Side-chain chemistry of a minibinder against a DUF2188 protein

A binder for an exposed set of β-strands must cover their nonpolar side chains while satisfying the charged and polar groups that it shields from water. The DUF2188 domain-containing protein of Luteibacter anthropi poses this problem, with aromatic and aliphatic residues lying among lysines, arginines and glutamates. The starting design is a helical minibinder of 93 residues.

Target sequence: MSPIFIFYPEINGRSWRVLVSGGKKTEFAKEGQAVAFAMSSAETLKRRGRAVKVFKESLAGHWVQLPIPVSSTQLPLGG

Starting binder: SPEYAGMSVADLVQDAEDFLGDLRELEKKYPSMRPQLREFKVQFRELRAAARRSASAGVRRQAERLFDDMHEYLMKTPKHPAPGTPAALAASQ

Structure prediction before any mutation:
Amino acid sequence: MSPIFIFYPEINGRSWRVLVSGGKKTEFAKEGQAVAFAMSSAETLKRRGRAVKVFKESLAGHWVQLPIPVSSTQLPLGG
Amino acid sequence: SPEYAGMSVADLVQDAEDFLGDLRELEKKYPSMRPQLREFKVQFRELRAAARRSASAGVRRQAERLFDDMHEYLMKTPKHPAPGTPAALAASQ
């Protein structure tokens, strides 16, 4: 299992941080960029045979599990 | 679980090591969660030791159980606990 965590910006910070498996952190200016990176990372880990879950920190201080699009969702019109 | 059924010894060891790295970062980020995250670190170190010996069904179930327990804890635990709770007292230290 490979969890991915998206952190809400710190009180005086503006950057969204993504923690990918093994303690690796990456920063983004915008939430959408952080989520997109998390989903791209999840896809890579899934292709390697790993079960993956994505967790996002809410403003209220709770973790919310985000649904991960299936690999075939890149073709929703055909699917 | 199907996700653990195909994991080799190397996969289970890597999984445990990855969780230990993630727990270290979460512990730094959320001091109020530190006591429970430290307990998970102990359990993932035990998993890593077991996985180095075999990829048995028992070791795979241990891995699945530990992740499920950690996931349940994260989903149920606020990062800013109510004052006067053990978690709030840990965070104040």
């Amino acid at each position: 299992m490979s969890p991915i965590f998206i952190f809400y910006p710190e009180i005086n910070g503006r950057s969204w941080r993504v923690l990918v498996s093994g303690g690796k952190k990456t920063e983004f200016a915008k939430e959408g960029q952080a989520v997109a990176f998390a989903m791209s990372s999840a896809e890579t880990l899934k292709r390697r045979g790993r079960a993956v879950k994505v967790f996002k920190e809410s403003l209220a201080g709770h973790w919310v599990q985000l649904p991960i699009p299936v690999s075939s969702t890149q073709l929703p019109l055909g699917g | 679980s199907p996700e653990y059924a195909g994991m080799s010894v190397a996969d289970l060891v890597q999984d445990a090591e990855d969780f230990l790295g993630d727990l270290r970062e979460l512990e730094k980020k959320y001091p109020s969660m530190r006591p429970q995250l430290r307990e998970f670190k102990v359990q993932f170190r035990e998993l890593r030791a077991a996985a180095r010996r075999s990829a048995s069904a028992g070791v795979r179930r241990q891995a699945e159980r530990l992740f499920d327990d950690m996931h349940e804890y994260l989903m149920k635990t606020p990062k800013h606990p109510a004052p006067g709770t053990p978690a709030a007292l840990a965070a104040s230290q």

The binder initially lays its first and third helices against the target's P3, F5, F7, F55 and W63, with salt bridges to the target's K25, R50 and E57, among others. All structures and effects on binding described here come from prediction rather than measurement and are at best plausible estimates. Each step makes one or more replacements in the binder and is compared with the parent sequence, meaning the best design up to that point.

1. P78L+E39K+A82M outperforms the starting design in silico by a wide margin and becomes the parent sequence. In the third helix, P78 rests against the target's H62, whereas L78 lies on the target's F55 and W63. The pose shifts, and the binder's Y30 and K29 gain, respectively, a hydrogen bond to the target's W63 and a salt bridge to its E57. Leucine suits both a helix and an aromatic surface, and positions 39 and 82 make no lasting target contact before or after. L78 is therefore the likeliest contributor, although it is not tested alone.

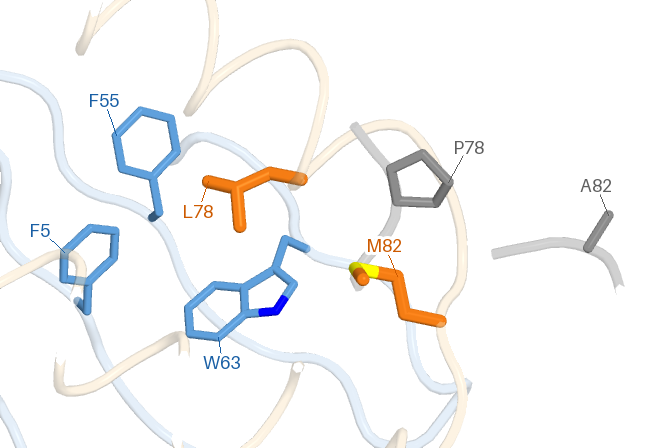
P78L and A82M near the target's F5, F55 and W63, with the old binder laid onto the new pose; old side chains are gray, new ones orange and target residues blue. Throughout, dashed lines are the polar contacts of just the one model drawn; the text goes by what most predictions agree on, which may be fewer bonds.

2. E3D+Y4W+L89R performs on a par with the parent sequence in silico and is not retained. In the N-terminal loop, D3 settles against the target's A51, which E3 only grazes, while the binder's L26 loses contact with the target's W63. Positions 4 and 89 have no persistent target contact in either form, which may explain why such different side chains are tolerated.

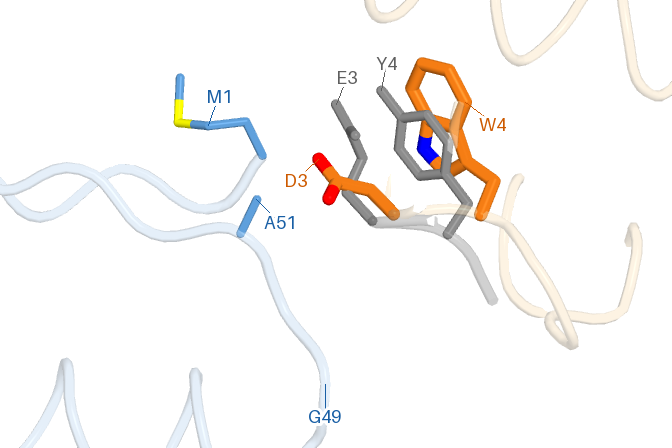
E3D and Y4W beside the target's M1, G49 and A51.

3. F19M severely underperforms in silico, and the parent sequence stands. The ring of F19, in the first helix, covers the target's M1 and P3, but the methionine variant cannot be placed reliably on the target. In this background, a flexible chain may be unable to supply the broad, rigid surface of the ring.

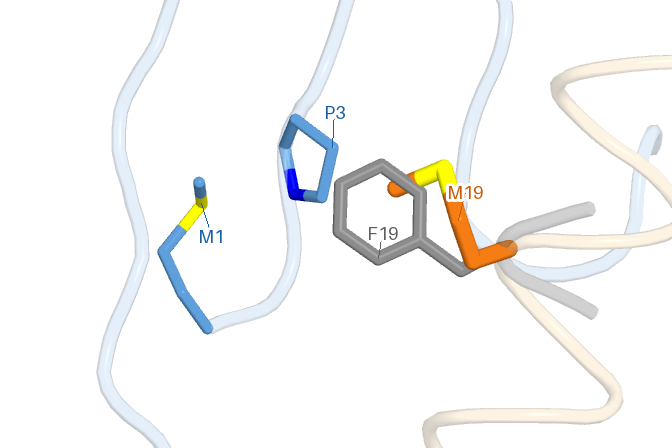
F19M with the target's M1 and P3.

4. With D15Y, the design greatly outperforms the parent sequence in silico and takes its place. D15, in the first helix, forms a salt bridge with the target's R50. Tyrosine instead lies against both R50 and M1 and hydrogen-bonds to the M1 backbone, which the binder's E3 now also engages. An exposed ion pair competes with water, so a ring that covers these long side chains while retaining a polar tip is plausibly worth more.

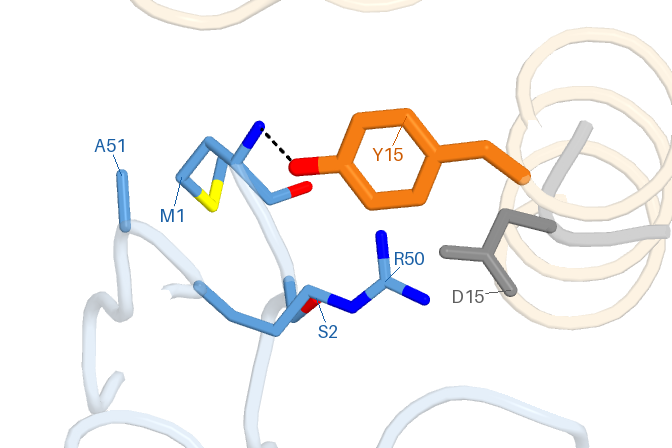
D15Y among the target's M1, S2, R50 and A51.

5. H71L underperforms heavily in silico and is discarded. H71, in the third helix, touches the target's M1, and with leucine there the prediction yields no dependable arrangement of the complex. Leucine might seem a natural partner for methionine, but its shape may fit this space poorly. The contacts do not settle the cause.

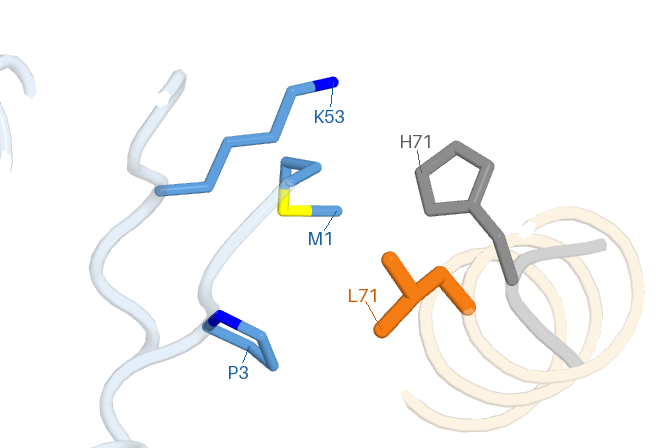
H71L near the target's M1, P3 and K53.

6. L37I+H71V outperforms the parent sequence in silico, and both replacements are carried forward. V71 preserves the contact with the target's M1, while the binder's F67 now reaches M1 and its M75 reaches the target's K53. Position 37, in the second helix, has no stable target contact with either side chain. Valine, being shorter than histidine or leucine, may let the third helix sit closer, but an indirect effect of I37 cannot be excluded.

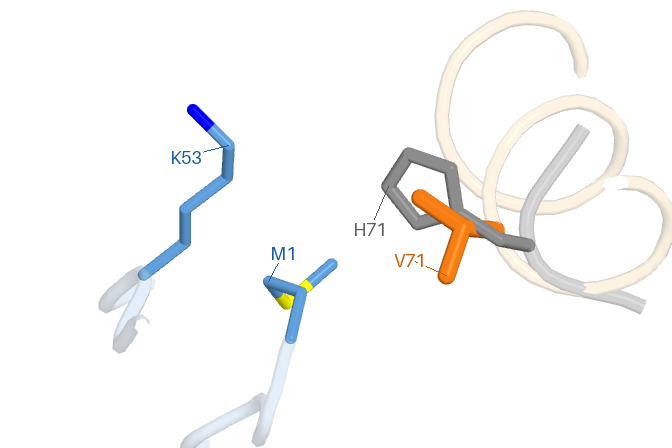
H71V next to the target's M1 and K53.

7. Y30S+P81S is rejected because it underperforms by a large margin in silico. Y30, in the loop after the first helix, leans on the target's W63 and hydrogen-bonds to both W63 and E57. Serine keeps a hydroxyl but is apparently too short to deliver it, and these contacts vanish. S81 only brushes the target's H62, against which P81 had rested, and the pose shifts. Either loss could contribute.

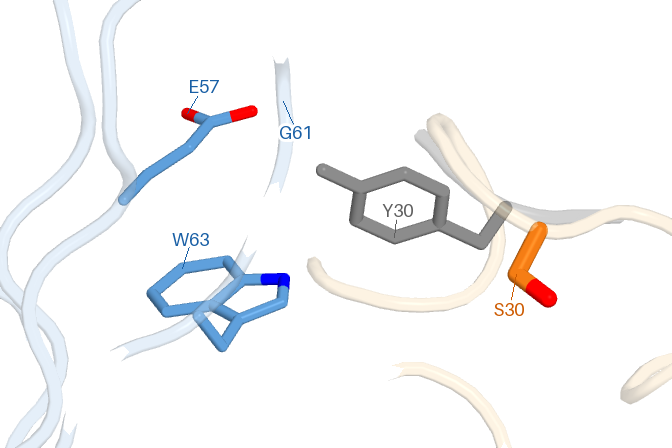
Y30S with the target's E57, G61 and W63.

8. D18E+M82T also underperforms sharply in silico, leaving the parent sequence unchanged. D18, in the first helix, sits against the target's G22, while M82, in a loop, skims the target's G61 and W63. The variant has no trustworthy binding geometry. A longer acid may be hard to accommodate so close to the target's backbone, but its effect cannot be separated from that of T82.

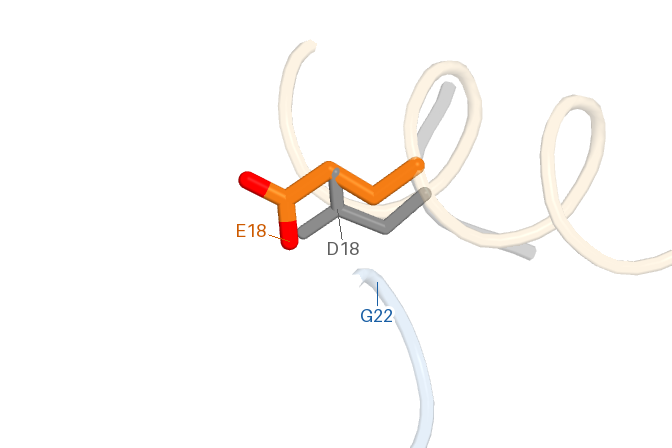
D18E beside the target's G22, with the variant laid onto the earlier design's pose.

9. For D22E+K29R+F67I, the result is a pronounced underperformance in silico, and none of the replacements is kept. D22, in the first helix, hydrogen-bonds to the target's S21 and the backbone of G22. The variant adopts a different pose, in which E22 instead touches the target's F7 and pairs with its R17 and K25. R29 preserves the salt bridge to the target's E57, but I67 loses the contact F67 made with the target's M1. The new ion pairs evidently do not compensate for what is given up.

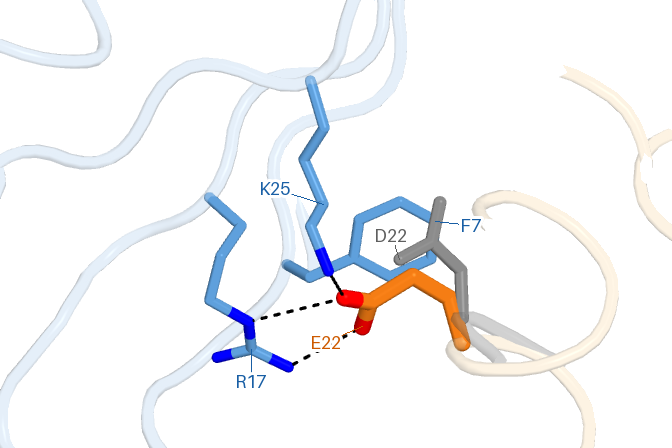
D22E near the target's F7, R17 and K25, with the old binder laid onto the new pose.

10. E3W+P81Q strongly underperforms the parent sequence in silico and is dropped. W3 lies against the target's M1 and R50 but gives up the hydrogen bond from E3 to the M1 backbone, and Q81 retains only a glancing contact with the target's H62. The binder's F19 and F67 also lose M1, and its D22 loses the hydrogen bond to the target's S21. The bulky indole may disturb the fit around the target's N terminus, although Q81 could share responsibility.

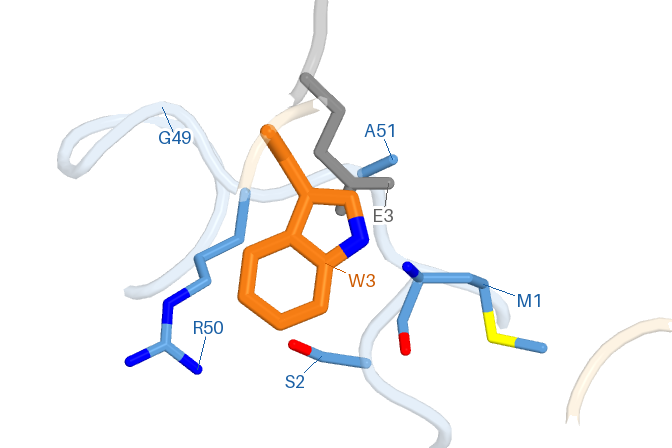
E3W among the target's M1, S2, G49, R50 and A51.

11. M7I+Y30A underperforms substantially in silico, so the parent sequence remains. In the N-terminal loop, I7 loses the faint contact that M7 makes with the target's R50. A30 has neither ring nor hydroxyl and no longer engages the target's E57 or W63. Elsewhere, the binder's Y15 loses its hydrogen bond to the target's M1 backbone. Removal of Y30 is the more obvious suspect, though it is again accompanied by another replacement.

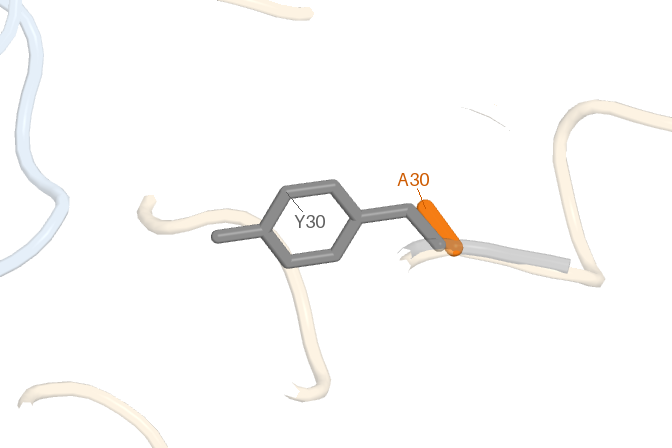
Y30A, with the old binder laid onto the new pose and no target residue close enough to be drawn.

12. On its own, Y15E underperforms in silico and is not adopted. Glutamate restores a salt bridge with the target's R50 but sacrifices the tyrosine's contact with the target's M1 and its hydrogen bonds to S2 and the M1 backbone. Together with step 4, this suggests that the site rewards combined coverage and hydrogen bonding over charge pairing alone.

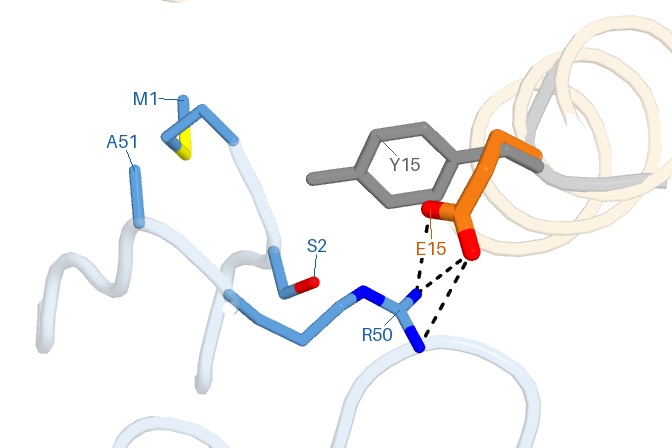
Y15E with the target's M1, S2, R50 and A51.

13. Y30S+M75S+M82I falls far short of the parent sequence, underperforming in silico, and is set aside. S30 again fails to reach the target's E57 and W63. M75, in the third helix, spans the target's K53 and F55, whereas S75 scarcely meets F55. Position 82 stays peripheral. Shortening the side chains at 30 and 75 probably leaves nonpolar target surface uncovered, but their separate costs are unknown.

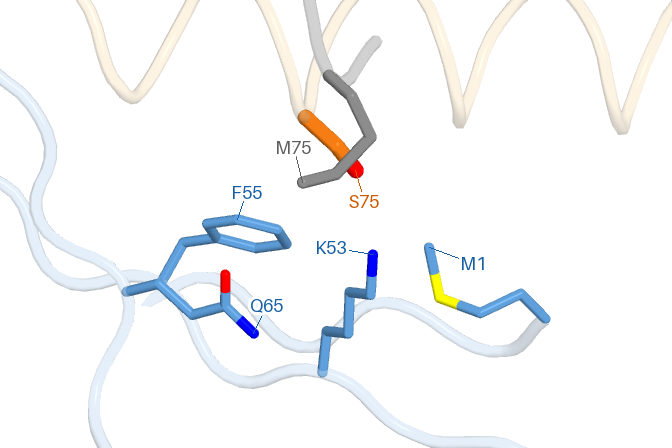
M75S near the target's M1, K53, F55 and Q65.

14. F19M+T77W outperforms the parent sequence in silico and replaces it. M19 keeps the contact with the target's P3 but loses M1. In the third helix, W77 lightly touches the target's W63, where T77 had no regular target contact. These modest changes do not explain the gain. F19M alone was highly unfavorable in step 3, so its effect appears to depend on context: Y15, I37 and V71 have since been introduced, and W77 arrives with it.

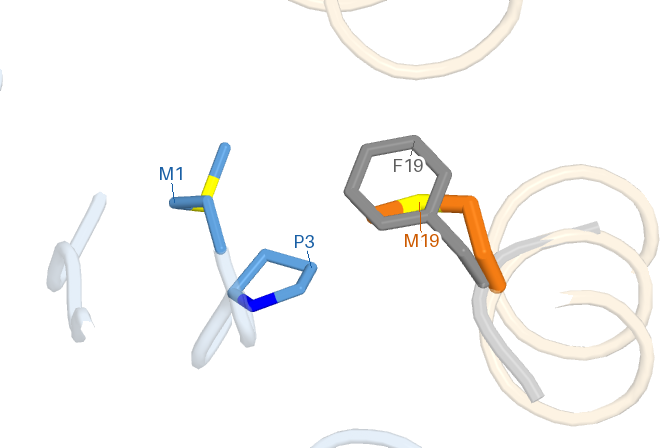
F19M beside the target's M1 and P3.

15. In silico, Y30Q+L78I underperforms the new parent sequence by a wide margin and is not pursued. Glutamine can form hydrogen bonds, yet Q30 reproduces none of the tyrosine's bonds to the target's E57 and W63. I78 still meets the target's F55 and W63 but, unlike L78, misses F5, perhaps because it branches closer to the backbone. Both losses may matter.

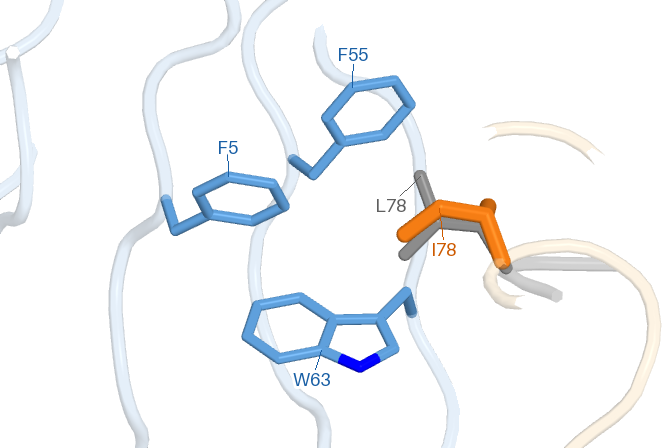
L78I against the target's F5, F55 and W63.

16. Y15D+M75V likewise underperforms drastically in silico and is discarded. D15 trades the tyrosine's hydrogen bond to the target's M1 backbone for a salt bridge with R50, reversing step 4. V75 leaves the target's K53 and F55 and makes only marginal contact with M1. Like serine, valine seems too short to stand in for M75, although the acid at position 15 probably accounts for part of the decline.

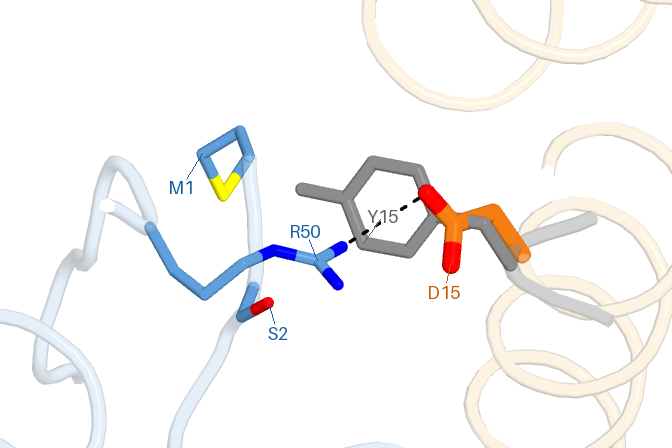
Y15D near the target's M1, S2 and R50.

The best design overall is that of step 14, carrying D15Y+F19M+L37I+E39K+H71V+P78L+T77W+A82M. It far outperforms the starting design in silico, and its interface is predicted with confidence.

Final binder: SPEYAGMSVADLVQYAEDMLGDLRELEKKYPSMRPQIRKFKVQFRELRAAARRSASAGVRRQAERLFDDMVEYLMKWLKHPMPGTPAALAASQ

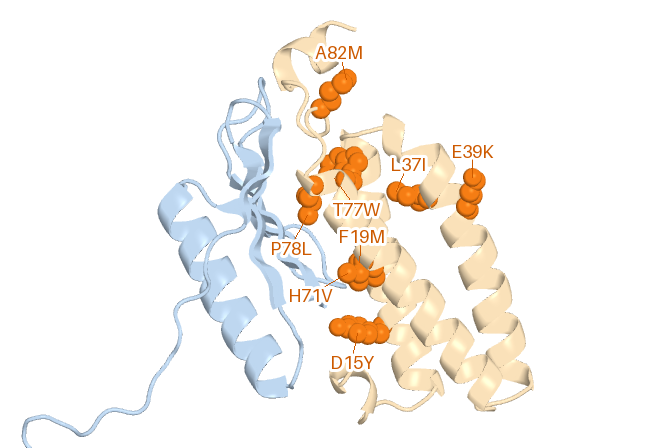
The whole final complex, with the target in pale blue, the binder in pale orange and side chains that differ from the start as orange spheres.

The predictions favor a nonpolar center with precisely placed polar groups around it. The binder's L26, L74, M75 and L78 together cover the target's P3, F5, F7, F55 and W63, with a long side chain apparently preferred at 75 and leucine at 78. Tyrosine is favored at 15, against the target's R50 and M1 backbone, which is the preference best supported by single replacements. It also appears favored at 30, bonding to the target's E57 and W63, since every variant lacking it underperforms, though always with other replacements present. At the rim, the binder's D18 and D22 fit the target's S21–G22 loop, its E3 bonds to the target's backbone, and its E25 and K29 pair with the target's K25 and E57, respectively.

The same predictions argue against an acid at 15 and leucine at 71, where valine is accommodated. More tentatively, they disfavor longer acids at 18 and 22, tryptophan at 3, and short side chains at 30 and 75. Position 19 holds a nonpolar side chain against the target's P3, and the choice between phenylalanine and methionine is best judged together with the rest of the sequence.